User: The target is the phage XkdN-like tail assembly chaperone from Paenibacillus aquistagni, and the binder is a nanobody. Where do they meet?

Target: MNRDPRLTLADLVAKKLQKQEKKRKTKDYFVPSLEGNVLIEQPEEAIVLKSMDMMGDGNLTSIVAAYDYLIYNSIAVFRDPELHKEYEIIDPIDIVSALLELNERFQIGEAITKMSGIEDLGNDVKN

Starting nanobody: QVQLVESGGGLVRPGGSLRLSCAASGSGFYIPSMGWYRQAPGKQRELVARIIVSWMKEYADSVKGRFTISRDNAKNAVYLQMNSLKPEDTAVYYCNAIIVSKEVDEYWGQGTQVTVSS

Predicted complex (target, then binder):
Amino acid sequence: MNRDPRLTLADLVAKKLQKQEKKRKTKDYFVPSLEGNVLIEQPEEAIVLKSMDMMGDGNLTSIVAAYDYLIYNSIAVFRDPELHKEYEIIDPIDIVSALLELNERFQIGEAITKMSGIEDLGNDVKN
Amino acid sequence: QVQLVESGGGLVRPGGSLRLSCAASGSGFYIPSMGWYRQAPGKQRELVARIIVSWMKEYADSVKGRFTISRDNAKNAVYLQMNSLKPEDTAVYYCNAIIVSKEVDEYWGQGTQVTVSS
């Protein structure tokens, strides 16, 4: 359907209520190594943008670090201090590698980027 | 165990086009990087194009604007559309993949010849 009319101030003010009521996406994700589901919550835009900055050089080490960051900020139970205490975690981000196998970190990270609409942005990695 | 199967090479005139295909056999892994390298006689193997984590694309400067890499994750396949081919593109093209299960392993195809000649 083609939309012609220019948006008015009233139209944009009305959108505020829609945006305030919009809930972030969630997804149950089965983790084979943990034999159970985790709840993935769509991360805030700032989190997504930082992860893109982290992986911008295209190195696998940087990409997995960016995916760990996304996972940590998208799975609330991974941020629980009691879990960190039980796993003897000093740097909170290390809970991700303590709980997940390497291939799962890539797979879950990619699932989170899909939830965030990044999949088809076509970012070029510079040499 | 993983095998990379390449196809699509051949002989073409300057200005012509070719499309290379490569698929990874097997299951139980993730492929964070898949792409193409090439080696001309007497030269070192060089990156042509690769896709990193399904969306980050990297091209050699010499092929930007002429080559397009794409990926089909359901088939574990990568494709290289090569347009406006030049004699300097003549080389053996190798499929490359970084594959992750519990470990990170690098795999190479056997190579396919691309010849651009009048």

Expert: The site spans target helices and loops, including M55, L60, I63, F106 and E110. All structures and outcomes here are computed, not measured. Numbering runs sequentially along each chain, and edits always refer to the binder.

User: How does F29Q+M56W+E58Y fare?

Expert: Binder M56 rests on target M55 and I63, F29 grazes target Q107, and E58 has no steady partner. The variant ranks worse than the start. No reliable pose emerges to explain why.

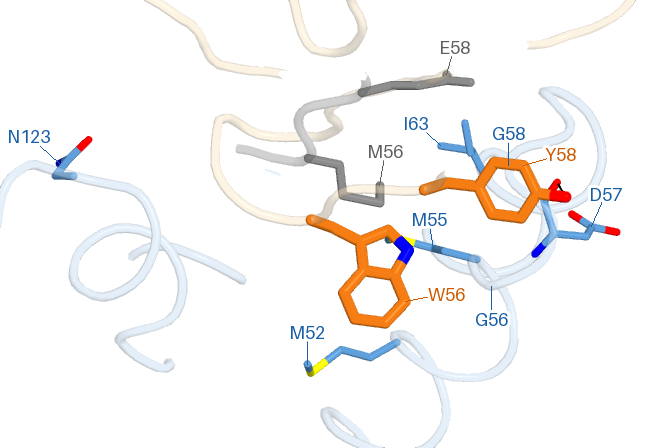
M56W and E58Y near target M55 and I63, with old side chains gray, new ones orange and target residues blue. The close-ups each come from a single predicted structure, whose polar contacts are dashed; the text goes by what most predictions agree on, which may be fewer bonds.

User: What about P32F?

Expert: In CDR1, P32 lies against target L60 and F106. The calculation favors this edit, making it the running best. Phenylalanine keeps both partners and adds target I63, probably filling this hydrophobic patch more fully. The pose shifts: binder W55 reaches target L121, and binder V104 replaces I98 against target L60.

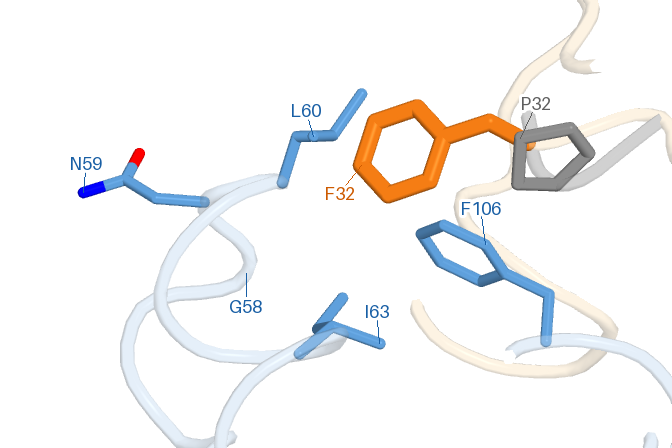
P32F beside target L60, I63 and F106.

User: And Y30A+W55R+K57T?

Expert: Y30 contacts target F106 and Q107 and hydrogen-bonds to E110. In CDR2, W55 covers target M52, M55 and L121, while K57 brushes target N123. This ranks worse than the running best. R55 forms a salt bridge with target E110, but binder positions 30 and 54 lose their hydrogen bonds to it. Removing two aromatic side chains may cost more than the bridge repays.

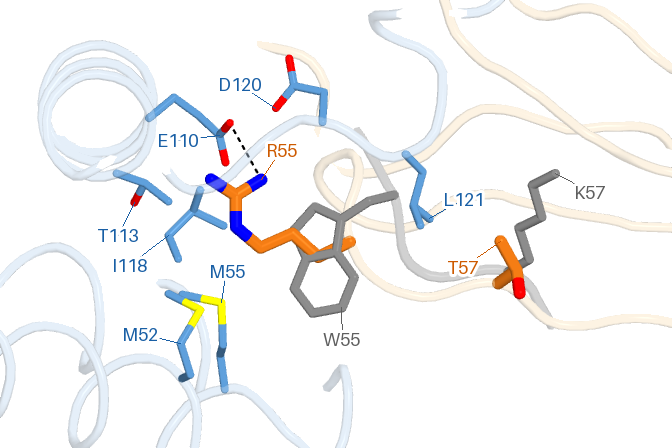
W55R and K57T near target M52, M55 and E110.

User: What does F29Y+S101A+K102R do?

Expert: These residues only skim the target: F29 at Q107, and CDR3's S101 and K102 along E101 to N103. The ranking is essentially unchanged, so the edits are not kept. Their replacements touch little or nothing, which may explain the tolerance.

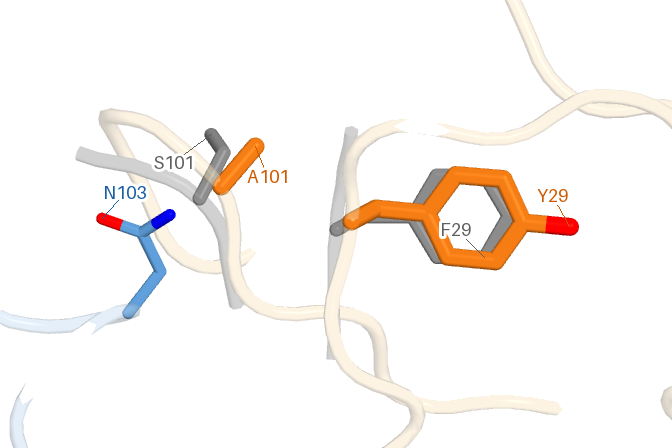
S101A and F29Y with target N103.

User: How about I51L+W55F+K57V?

Expert: I51 lacks a steady contact, W55 sits on target M52, M55 and L121, and K57 grazes target N123. Expected to enhance affinity, this variant becomes the running best. F55 keeps both methionines and meets target T113 and I118, while V57 takes over target L121, which L51 brushes. Hydrophobic coverage seems improved, though no single edit can be credited.

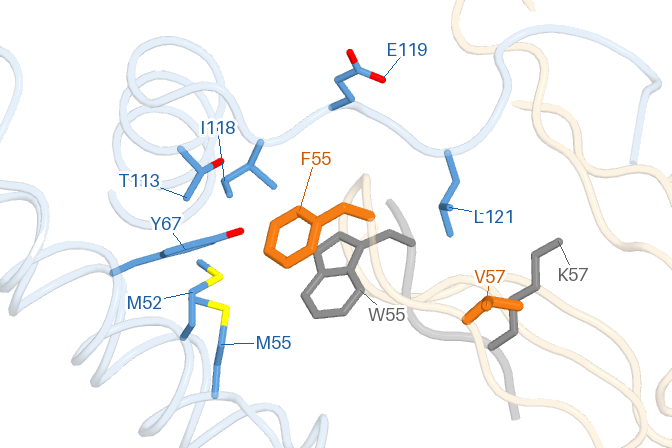
W55F and K57V among target M52, M55, I118 and L121.

User: What happens with S54D?

Expert: S54 touches target E110, hydrogen-bonds to D120 and pairs backbones with L121. The edit is disfavored. Aspartate gains a salt bridge to target K114 but sits close to the acidic E110 and D120, where repulsion probably outweighs that gain.

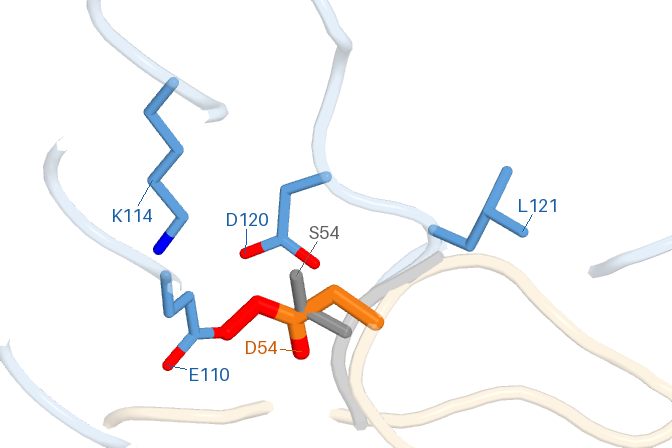
S54D among target E110, K114 and D120.

User: And F32Y+S101L?

Expert: F32 nestles against target L60, I63 and F106, and S101 shares a backbone hydrogen bond with target N103. The pair ranks worse. Y32 bonds to the backbone of target G58 but leaves F106, while L101 loses the backbone bond. Binder F55 and M56 also shed contacts, suggesting a poorer fit overall.

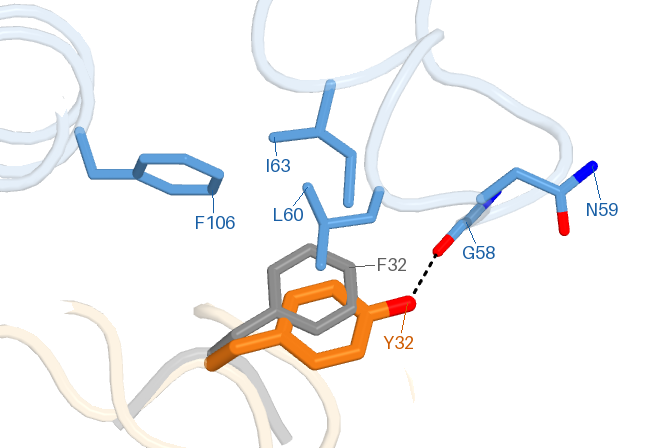
F32Y near target G58, L60, I63 and F106.

User: What of F32Q+L51Y+I52L?

Expert: F32 occupies its hydrophobic patch, L51 brushes target L121, and I52 skims target G58 and I63. The calculation strongly disfavors this variant. Y51 bonds to the backbone of target L121 and L52 meets target G58, but Q32 loses target I63. A polar amide plausibly suits that patch poorly, although its effect is not isolated.

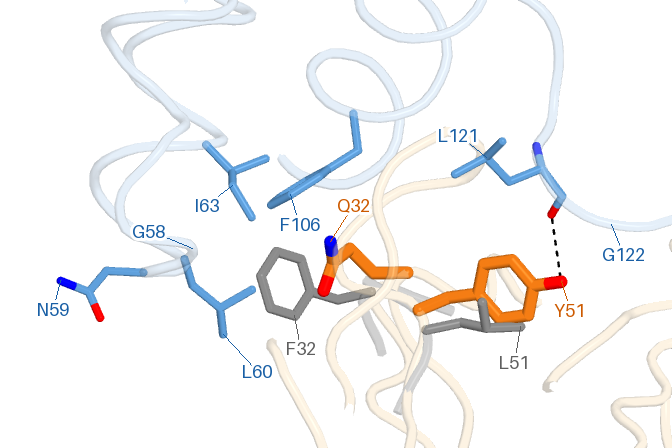
F32Q and L51Y with target L60, I63, F106 and L121.

User: How does F55L+V100L+K102Y compare?

Expert: F55 spans target M52, M55, T113 and I118; V100 lies on target L102, N103 and F106; K102 grazes target E101 and L102. It ranks far worse. L55 retains only target M55, and L100 trades target N103 for L60, with binder S101 losing its backbone bond. Either loop could be responsible.

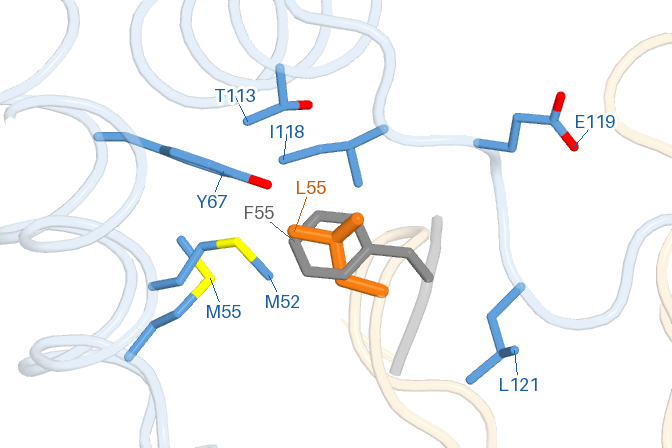
F55L near target M52, M55, T113 and I118.

User: What about F32W?

Expert: F32 contacts target L60, I63 and F106. Tryptophan here is expected to reduce affinity sharply. There is no dependable pose to inspect, but the larger ring may simply not fit.

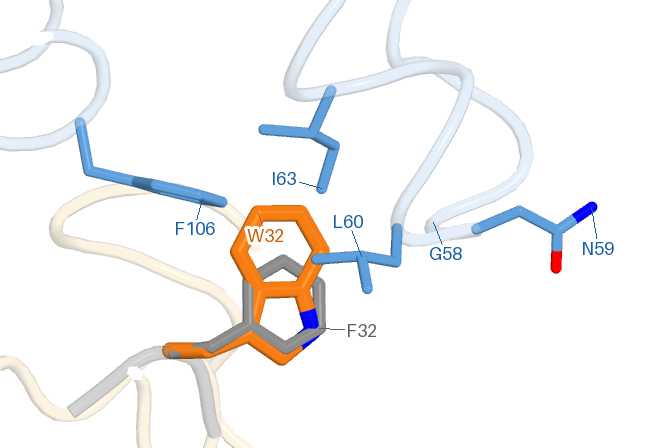
F32W beside target L60, I63 and F106.

User: And Y59M+S101N+K102P?

Expert: Y59 brushes target N127, S101 pairs backbones with target N103, and K102 skims target E101 and L102. This combination ranks worse. M59 and N101 make no steady contact, and P102 touches only lightly. The lost backbone bond may matter, perhaps with proline constraining CDR3.

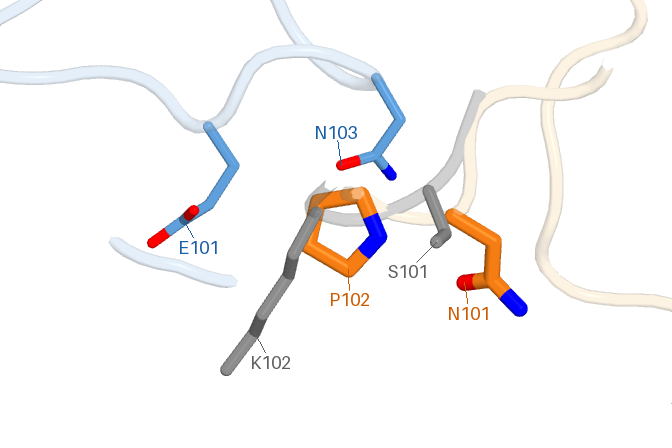
K102P and S101N near target E101 and N103.

User: What does F55K do?

Expert: F55 rests on target M52, M55, T113 and I118. The edit is heavily disfavored. Lysine hydrogen-bonds to target T113 and forms a salt bridge with D120, but abandons the methionines and I118. Polar pairing apparently cannot replace that hydrophobic packing.

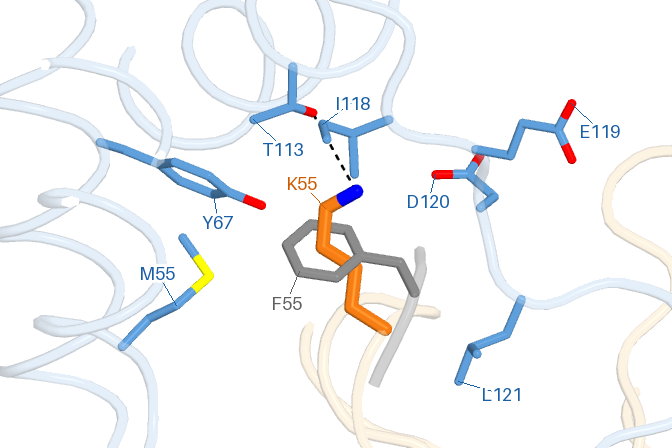
F55K near target M55, T113 and D120.

User: How about L51N+S54A+F55M?

Expert: L51 grazes target L121, S54 hydrogen-bonds to target D120, and F55 covers the methionine patch. The variant ranks worse. N51 still only brushes the target, A54 cannot make the side-chain bond, and the new methionine loses target M52 and T113. Both losses could contribute.

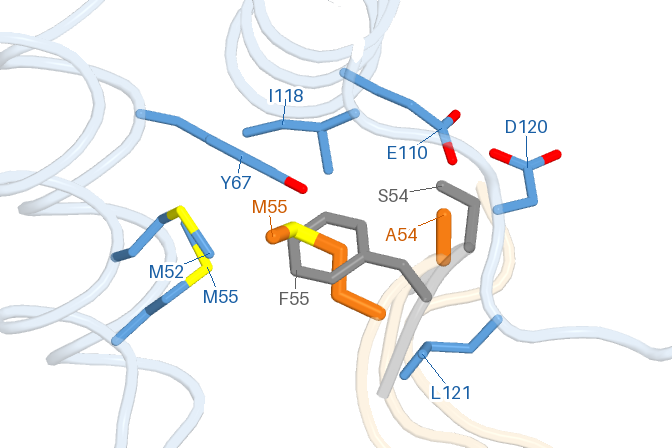
F55M and S54A with target M52, M55, I118 and D120.

User: And L51F+S54N?

Expert: L51 lightly touches target L121, while S54 lies against target E110 and bonds to D120 and L121. The pair ranks better and becomes the running best. F51 settles on target L121 and G122. N54 keeps serine's bonds and also packs against target D120. A neutral amide probably suits these acidic neighbors better than aspartate does, but the gain could come from either edit.

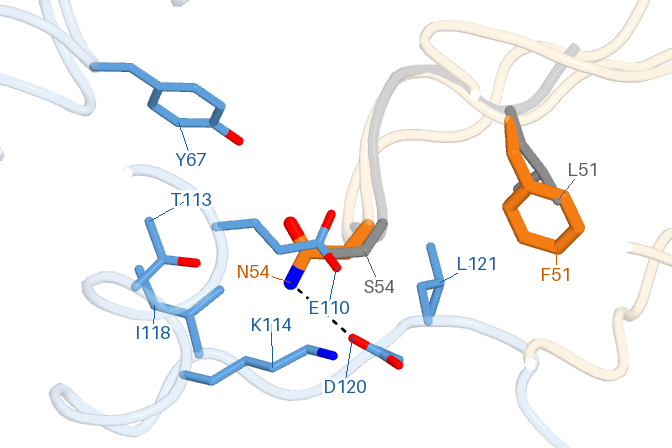
S54N and L51F near target E110, D120 and L121.

User: What happens with V53D+V104I?

Expert: V53 sits on target I63, and V104 on target L60. A large reduction in affinity is expected. I104 adds target L102, while D53 leaves target I63 to hydrogen-bond with Y67. Binder Y30 and N54 lose their bonds to target E110 and D120, respectively. Placing a charge against a nonpolar surface is a plausible cause.

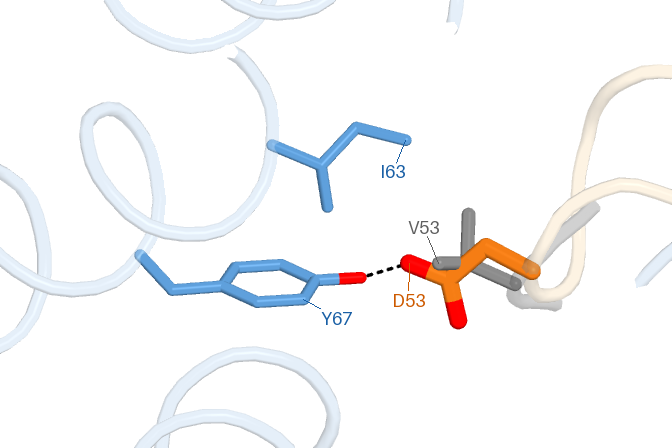
V53D beside target I63 and Y67.

User: How does F29I+Y30F fare?

Expert: F29 grazes target Q107, and Y30 lies along target F106, Q107 and E110, hydrogen-bonding to the glutamate. The calculation disfavors this pair. I29 remains peripheral, while F30 keeps the packing but lacks the hydroxyl, so the missing bond is the likely cost.

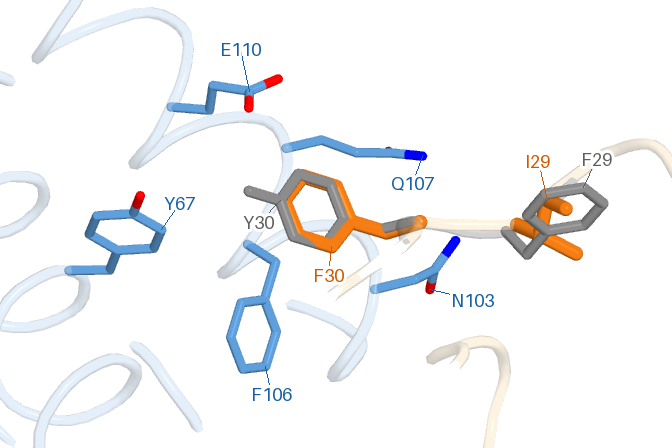
Y30F and F29I near target F106, Q107 and E110.

User: Which design is best overall?

Expert: The one carrying P32F+I51F+S54N+W55F+K57V, which ranks far better than the start and has a confidently predicted interface.

Its sequence: QVQLVESGGGLVRPGGSLRLSCAASGSGFYIFSMGWYRQAPGKQRELVARFIVNFMVEYADSVKGRFTISRDNAKNAVYLQMNSLKPEDTAVYYCNAIIVSKEVDEYWGQGTQVTVSS

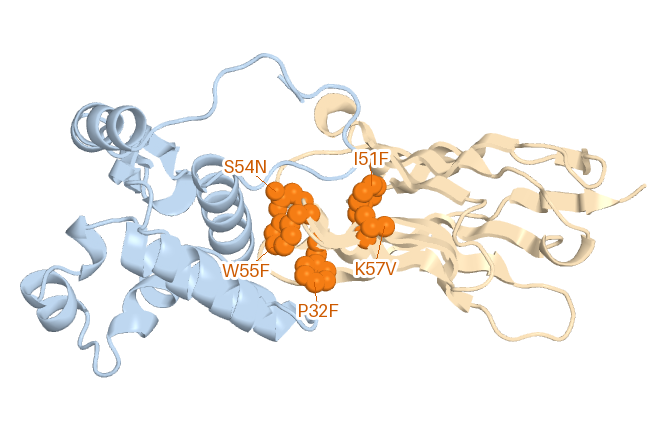
The whole complex, with the target pale blue, the binder pale orange and side chains changed from the start as orange spheres.

User: What does this target want from a binder?

Expert: The predictions favor phenylalanine on two hydrophobic patches: binder F32 against target L60, I63 and F106, and binder F55 against target M52, M55 and I118. Nonpolar support comes from binder F51 and V57 on target L121, binder V53 and M56 on target I63, and binder V100 on target L102 and F106.

Target E110 and D120 appear best served by neutral hydrogen-bond donors, binder Y30 and N54, and the backbone bond from binder S101 to target N103 seems worth preserving.

Single edits argue against tryptophan at binder position 32, aspartate at 54 and lysine at 55. Combined edits caution, less directly, against polar residues at 32, charge at 53 and nonaromatic residues at 55. In these predictions, a new salt bridge does not make up for lost hydrophobic packing or nearby like charges.